The target was a Xenopus protein containing beta/gamma crystallin "Greek key" domains. The site addressed here was built mostly from loops, where leucines and an alanine lay among arginines and other charged or polar side chains. All structures and binding outcomes below were computed, and none was measured in an experiment.

The target sequence: MSNIIELYALPNLQGRSHSLQADSPDLSTVGFLKRAQSLRVIGDPWIIFTETKYQGDFTYYKEGTYNSIPHFANKISSVRVVPGGFFTPKITVYEHVNYEGKMVTLEKSADSLKPYQLDDMASSHKTQHGAWILYEDEYYRGKKMITVAGDHVPNYVPLGWNDKVSSVKPITDTE

The starting design, a 67-residue minibinder: VSDSYFDFDFDFDYYRLVKIEEEVDKDGKRYYFVDFYPQDDGDDDDDNFKNFFLNESDFAKFLRLKQ

The predicted pose of the binder on its target:
């Protein structure tokens, strides 16, 4: 079973197209940077971003056909699949690099990491289920990083995120 | 409104036209992607593009404004 996002250059699944079965940090490599006007998702949901390297504004699309993509037409620049979907979110955040030191495993939003003595100390994480937004400031504010199930992030230093995570929130599929 | 949009206040002095791509739907209607890059010191960062998705009418207006 494959997880696919099909990107189309015109609305209503018309024009040139490109299909992806794995994350793409830069759609220019397949000639689709800021081109999609419609899309189709098969299998697990995908998160789409308005900048390369999973940056900028984002939203998600579950399995289905989307004849238009309001607010994101000709803006999609990178994409990530969410293996297993948004169910049973689970993330473990660690004090030190390489999954060492104090840790907390979360299954719901944390508006601050202070209760876990991890505020401004986090240096690595593992994402077991769902998709999560890690925020630089408390109460879901500031710079953001998206992580999805299967991510093992051993060292925040080269990412510029060392000692910066203050709150975390799962992406939930609300009606 | 479902028509394409072009910002006719766009700063053609700051931005340089990089690419025009045409797409045609199943009914034969034509659409254009028009890409601009900040001029001068081109960092070729893919996030520096400004792009527009134009129908034939707006593309014709764009061509007249470029002159």
């Amino acid at each position: 079973m494959s997880n696919i996002i099909e990107l189309y250059a015109l609305p209503n699944l018309q024009g040139r197209s490109h299909s992806l079965q794995a994350d793409s940090p830069d759609l220019s490599t397949v000639g689709f940077l800021k081109r999609a006007q419609s899309l189709r998702v098969i299998g697990d949901p995908w998160i789409i971003f308005t900048e390369t390297k999973y940056q900028g504004d984002f939203t998600y699309y579950k399995e289905g056909t989307y004849n238009s993509i309001p607010h994101f037409a000709n803006k999609i620049s990178s994409v990530r699949v969410v293996p297993g979907g948004f169910f049973t979110p689970k993330i473990t955040v660690y004090e030190h690099v390489n999954y060492e030191g104090k840790m907390v495993t979360l299954e719901k939003s944390a508006d601050s990491l202070k209760p876990y003595q991890l505020d401004d100390m986090a240096s690595s994480h593992k994402t077991q289920h769902g998709a999560w937004i890690l925020y630089e400031d408390e109460y879901y504010r500031g710079k953001k990083m998206i992580t999805v199930a299967g991510d093992h992030v051993p060292n925040y230093v080269p990412l510029g995120w060392n000692d910066k995570v203050s709150s975390v929130k799962p992406i939930t599929d609300t009606e | 409104v479902s028509d394409s949009y072009f910002d006719f206040d766009f700063d053609f002095d700051y931005y340089r036209l990089v690419k025009i791509e045409e797409e045609v739907d199943k009914d034969g209607k034509r659409y254009y992607f028009v890409d601009f890059y900040p001029q001068d010191d081109g960092d070729d960062d893919d996030d520096n593009f400004k792009n527009f998705f134009l129908n034939e009418s707006d593309f014709a207006k764009f061509l007249r404004l470029k002159q």

Three binder strands and their nearby loops met the target. On the first strand, E21 formed salt bridges with target R16 and R35, while E23 also paired with R16. On the second, D35 paired with target R35. The binder's aromatic Y31, F33 and F53, on the second and third strands, covered the patch around target A9 and L10. Each candidate was made from the best design so far, called the baseline, and compared with it.

The first candidate was F33K+N51W. The ring of F33 had rested against target A9 and R35, and N51, on the third strand, had hydrogen bonded to target N74. The pair was predicted to bind far worse and was dropped. The binder could no longer be placed reliably on the target. Lysine may have been repelled by R35, or bulky tryptophan may have fitted poorly beside N74, but the two effects could not be separated.

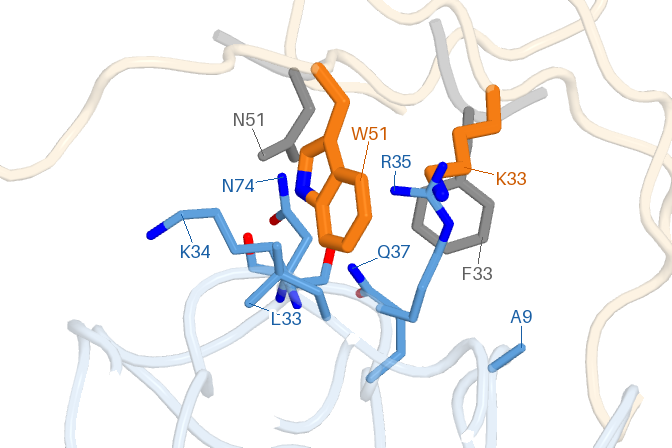
F33K+N51W laid onto the baseline pose near target A9, R35 and N74, with old side chains gray, new ones orange and target residues blue. Here and below, any dashes link polar atoms that lie close in one sampled model; a bond that most other predictions lack is treated as absent in the text.

Next came F49M, in a binder loop where the phenylalanine had made no consistent contact with the target. This mutation was predicted to boost binding, and the candidate became the baseline. Methionine settled against target L33 and K34, and binder N51 gained a hydrogen bond to the backbone of target N74. A flexible, nonpolar chain probably reached the leucine and the hydrocarbon stem of the lysine more easily than a rigid ring had.

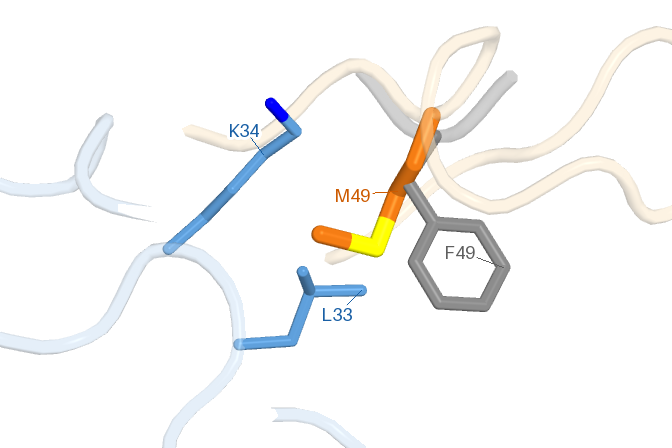
F49M beside target L33 and K34.

D25I+D47R replaced two aspartates. D25, on the first strand, had only grazed target L10 and Q14. In this baseline, loop residue D47 lay against target E51, despite their shared negative charge, and hydrogen bonded to the side chain and backbone of target T52. The combination was predicted to be strongly deleterious and was discarded, with no trustworthy bound structure to inspect. Although arginine would complement the charge of E51, it may have been too long to preserve the bonds to T52. The isoleucine could also have been responsible.

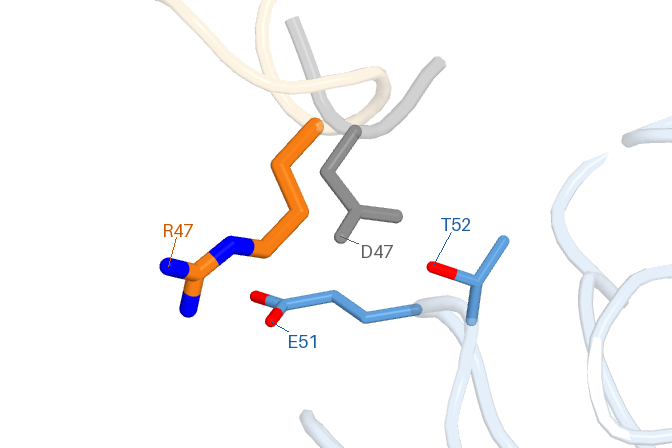
D47R laid onto the baseline pose beside target E51 and T52.

N51P changed the third-strand asparagine that bonded to the side chain and backbone of target N74. Predicted binding fell sharply, so the baseline stood. The variant's position on the target was uncertain. Proline cannot make asparagine's side-chain hydrogen bonds, and it restricts the backbone, changes for which this particular sequence apparently had no compensation.

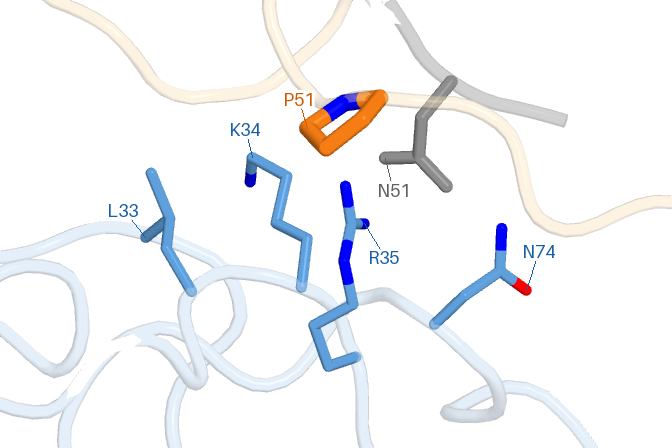
N51P laid onto the baseline pose near target L33, K34, R35 and N74.

K26H altered a loop residue that leaned on target Q14 and hydrogen bonded to it through the binder's backbone. The swap was predicted to be neutral and was not kept. Histidine made the same contacts, which suggested that the backbone mattered more here than the choice between these side chains.

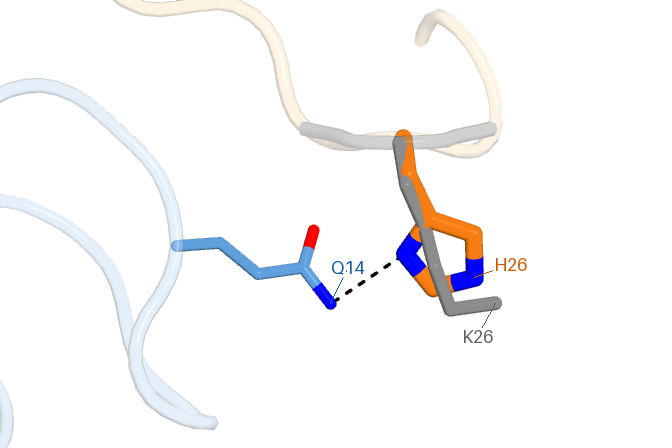
K26H next to target Q14.

F33M exchanged the second-strand phenylalanine, which in this baseline touched target A9, R35 and N74. This candidate was predicted to bind much worse and was set aside. No dependable arrangement of the complex emerged. Since methionine is also hydrophobic, the position seemed to need more than a greasy side chain, perhaps a broad, flat ring to lie against the alanine and arginine.

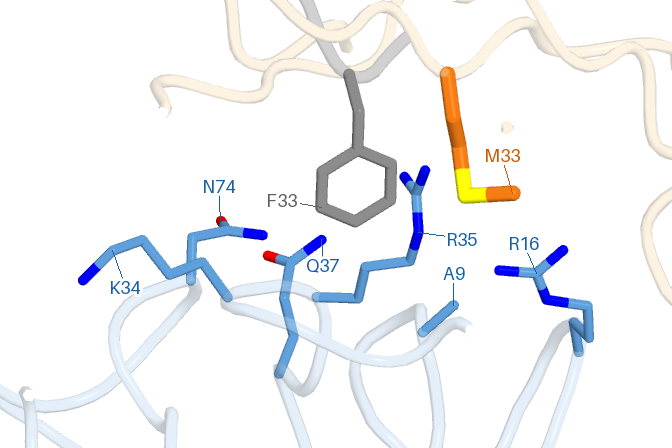
F33M among target residues including A9, R35 and N74.

In D46Y+M49E, both mutations fell in one loop. D46 had hydrogen bonded to target S28 and touched L33, close to the like-charged target D26, while M49 had covered target L33 and K34. Together they were predicted to diminish binding greatly, and neither was retained. Tyrosine lay against S28 and L33 without the hydrogen bond, and glutamate touched only K34. Binder N51 also lost its bonds to target N74. Trading methionine's nonpolar contact with L33 for a charge was a plausible cause, though tyrosine may have contributed.

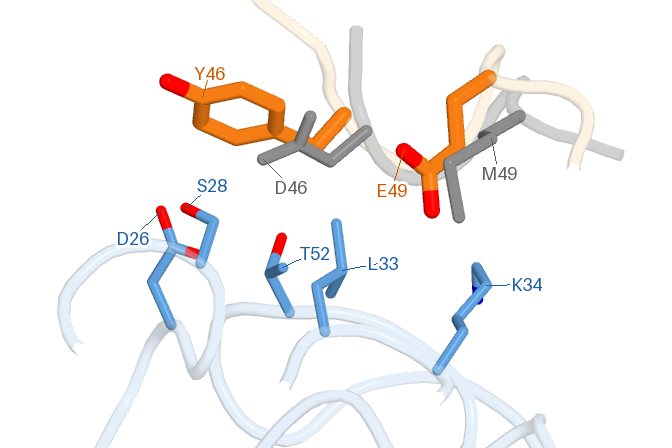
D46Y+M49E with target D26, S28, L33 and K34.

D25F+D47Y put aromatic rings in place of D25, which had brushed target L10 and Q14, and D47, which had bonded to target T52 alongside E51. Far worse binding was predicted, leaving the baseline unchanged. The complex was too uncertain for new contacts to be read. As with arginine, a large residue at position 47 may have disrupted the close fit to T52, but again position 25 had changed too.

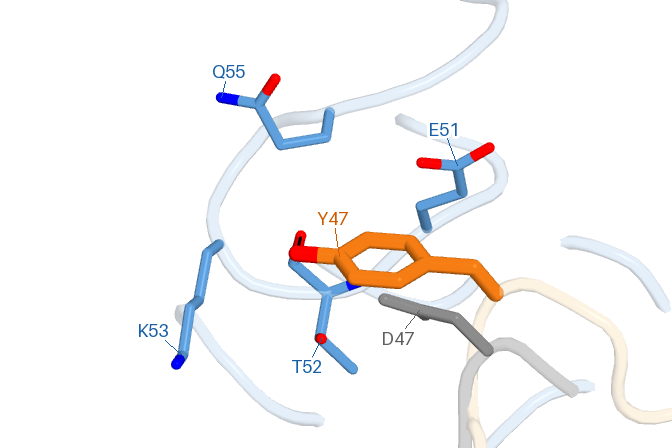
D47Y near target E51, T52, K53 and Q55.

D46P+D47N changed neighboring aspartates that each sat near a target acid. D46 was close to target D26 while contacting S28 and L33, and D47 was against target E51 while bonding to T52. The pair was predicted to be beneficial and joined F49M in the baseline. Proline gave up the S28 hydrogen bond but nestled against L33 and T52. Asparagine, nearly the same shape as aspartate, kept the E51 contact and the bonds to T52. Relief of charge repulsion probably helped, and proline may have steadied the loop, although neither mutation was tested alone.

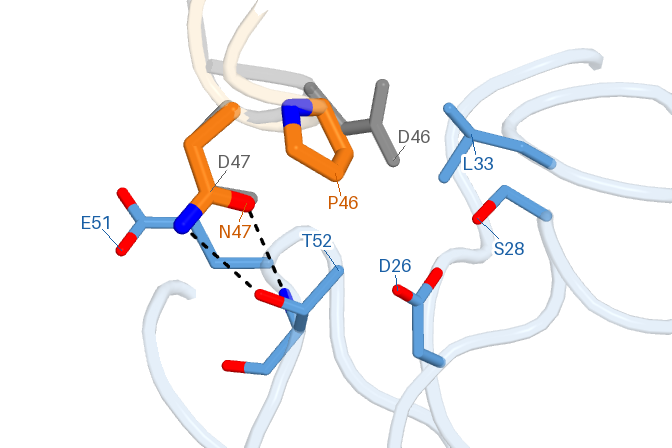
D46P+D47N with target D26, S28, L33, E51 and T52.

K50V replaced a third-strand lysine that had no lasting contact with the target. Predicted binding was about the same, so the baseline kept its lysine. Valine did not engage the target either. Next door, binder N51 traded its hydrogen bond to the backbone of target N74 for one to the backbone of target K34, possibly an even exchange.

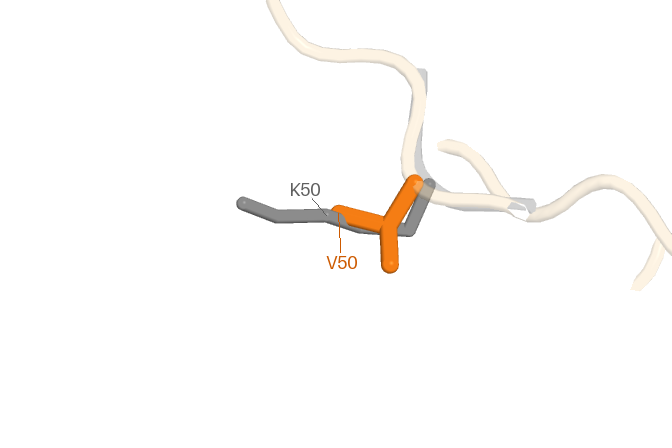
K50V, with no target residue near enough to be drawn.

S2L+Y5N+K50V+N51P combined two mutations near the binder's N-terminus with two on the third strand. S2, Y5 and K50 had lacked stable target contacts, whereas N51 had bonded to target N74. This candidate was predicted to bind better, and all four mutations entered the baseline. L2 only skimmed target Q37, as N5 did target N74, and V50 remained unengaged. P51 rested against target K34, and the backbones of binder N47 and M49 gained hydrogen bonds to that same lysine.

N51P alone had been predicted to be very harmful on an earlier baseline, so its effect appeared to depend on its surroundings. With P46, N47 and V50 present, proline may have helped shape the loop around K34. The gain could not be assigned to any single mutation.

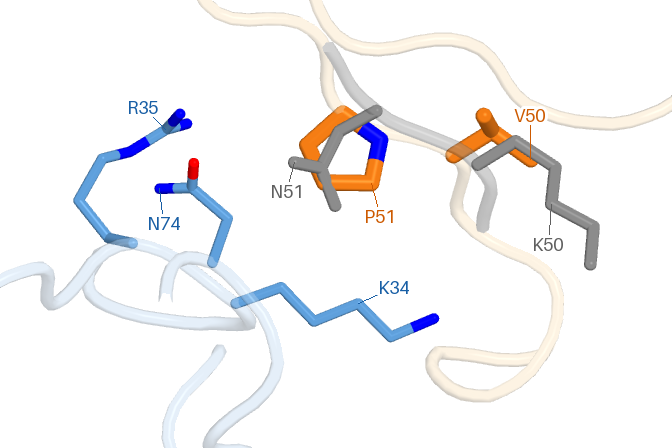
K50V+N51P near target K34, R35 and N74.

V1I+E21L+F33Y+P46A ranged across the interface. V1 had touched target P11, and E21 had formed salt bridges with target R16 and R35. F33 had lain on target A9 and R35, and P46 on target L33 and T52. The set was predicted to diminish binding severely and was not adopted. It yielded no reliable binding geometry. Likely causes included the loss of E21's charge pairing and the addition of a hydroxyl to the ring at position 33, though the other mutations could not be cleared.

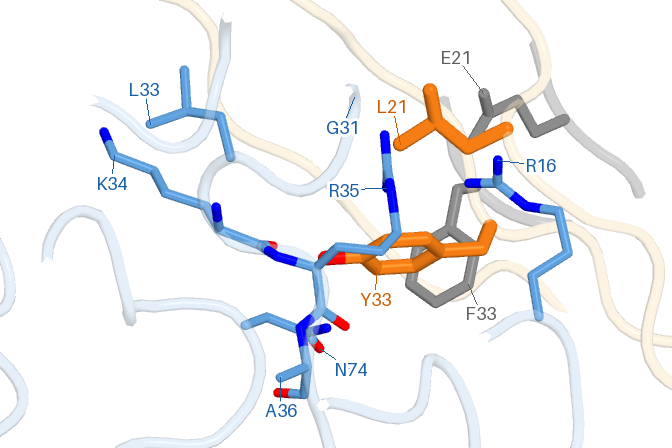
E21L+F33Y laid onto the baseline pose near target R16, K34, R35 and N74.

Another candidate carried E23A+F33Y+D35L+N48Q. E23 had fitted against target A9, L10 and R16, making a salt bridge with R16 and a hydrogen bond to its backbone. F33 had contacted target A9 and R35, D35 had paired with R35, and N48 had scarcely reached target K34. The prediction was for far worse binding, and the baseline held. Without a credible docked structure the cause was unclear, but removing two acids that faced arginines probably cost considerable attraction. Tyrosine's own effect again went unresolved.

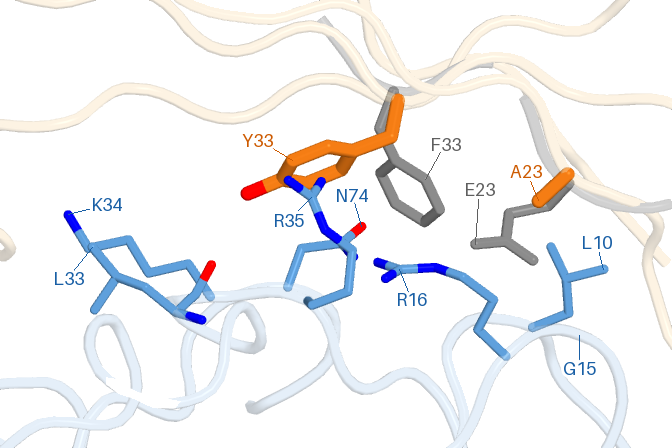
E23A+F33Y laid onto the baseline pose near target L10, R16 and R35.

K29Q+G42D changed a second-strand lysine and a loop glycine, neither in regular contact with the target. The mutations were predicted to be neutral and were left behind. The new residues made no steady contacts either, suggesting that a more negative binder gained little when the charge had no partner on the target.

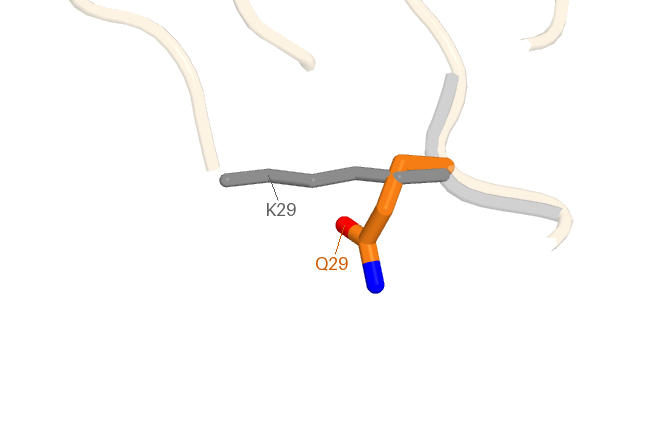
K29Q, with no target residue close enough to show.

E23L+F53Q replaced the glutamate that bonded to target R16 beside A9 and L10, along with the third-strand phenylalanine that lay over target L10 and Q37. The pair was predicted to be highly deleterious and was rejected. Leucine made only glancing contact with A9, L10 and R16, losing the salt bridge and hydrogen bond. Glutamine hydrogen bonded to Q37 but no longer covered L10. That new bond apparently could not offset the losses at one or both positions.

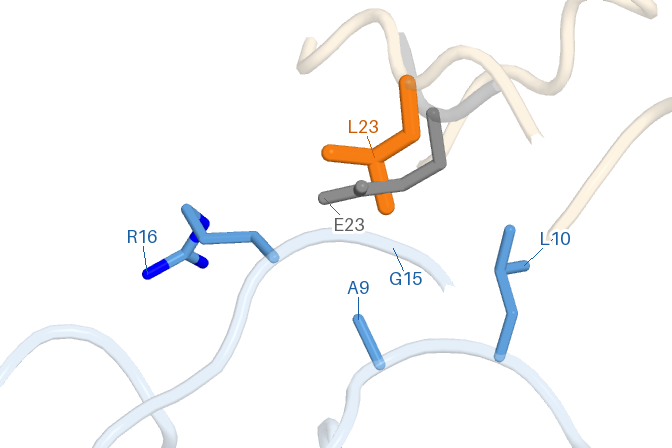
E23L beside target A9, L10, G15 and R16.

The best design overall carried S2L+Y5N+D46P+D47N+F49M+K50V+N51P. It was predicted to bind far better than the starting design, with a confidently modelled interface.

Its sequence: VLDSNFDFDFDFDYYRLVKIEEEVDKDGKRYYFVDFYPQDDGDDDPNNMVPFFLNESDFAKFLRLKQ

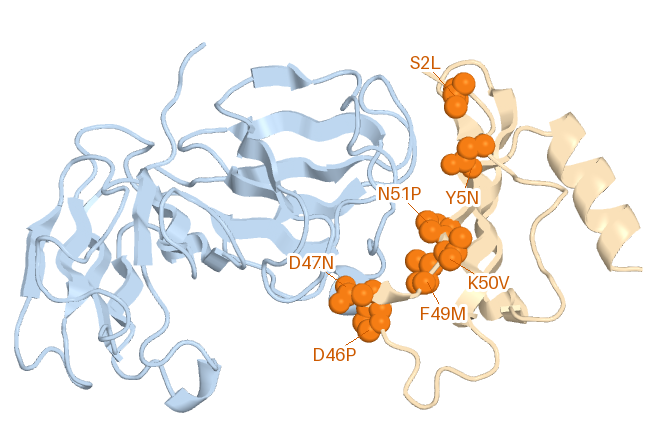
The final complex, with the target pale blue, the binder pale orange and side chains that differ from the start as orange spheres.

The predictions favored a binder that met target R16 and R35 with acids, at E21, E23 and D35, and covered target A9 and L10 with aromatic rings, at Y31, F33 and F53. The evidence was clearest for F33, where even methionine was a poor substitute. The acids and F53 were changed only in combinations, and Y31 was never varied. At position 26, lysine and histidine both supported the backbone bond to target Q14.

In the loop leading into the third strand, the predictions favored uncharged residues that fitted closely: proline at 46 against target L33 and T52, a compact hydrogen-bonding asparagine at 47 beside target E51 and T52, and flexible, nonpolar methionine at 49 across target L33 and K34. Proline at 51 was favored only in the company of other mutations. The changes to avoid, on these predictions, were removing the ring at 33 and making combinations that stripped the arginines of their acidic partners, put bulky residues at 25 and 47, or placed tyrosine at 46 with an acid at 49.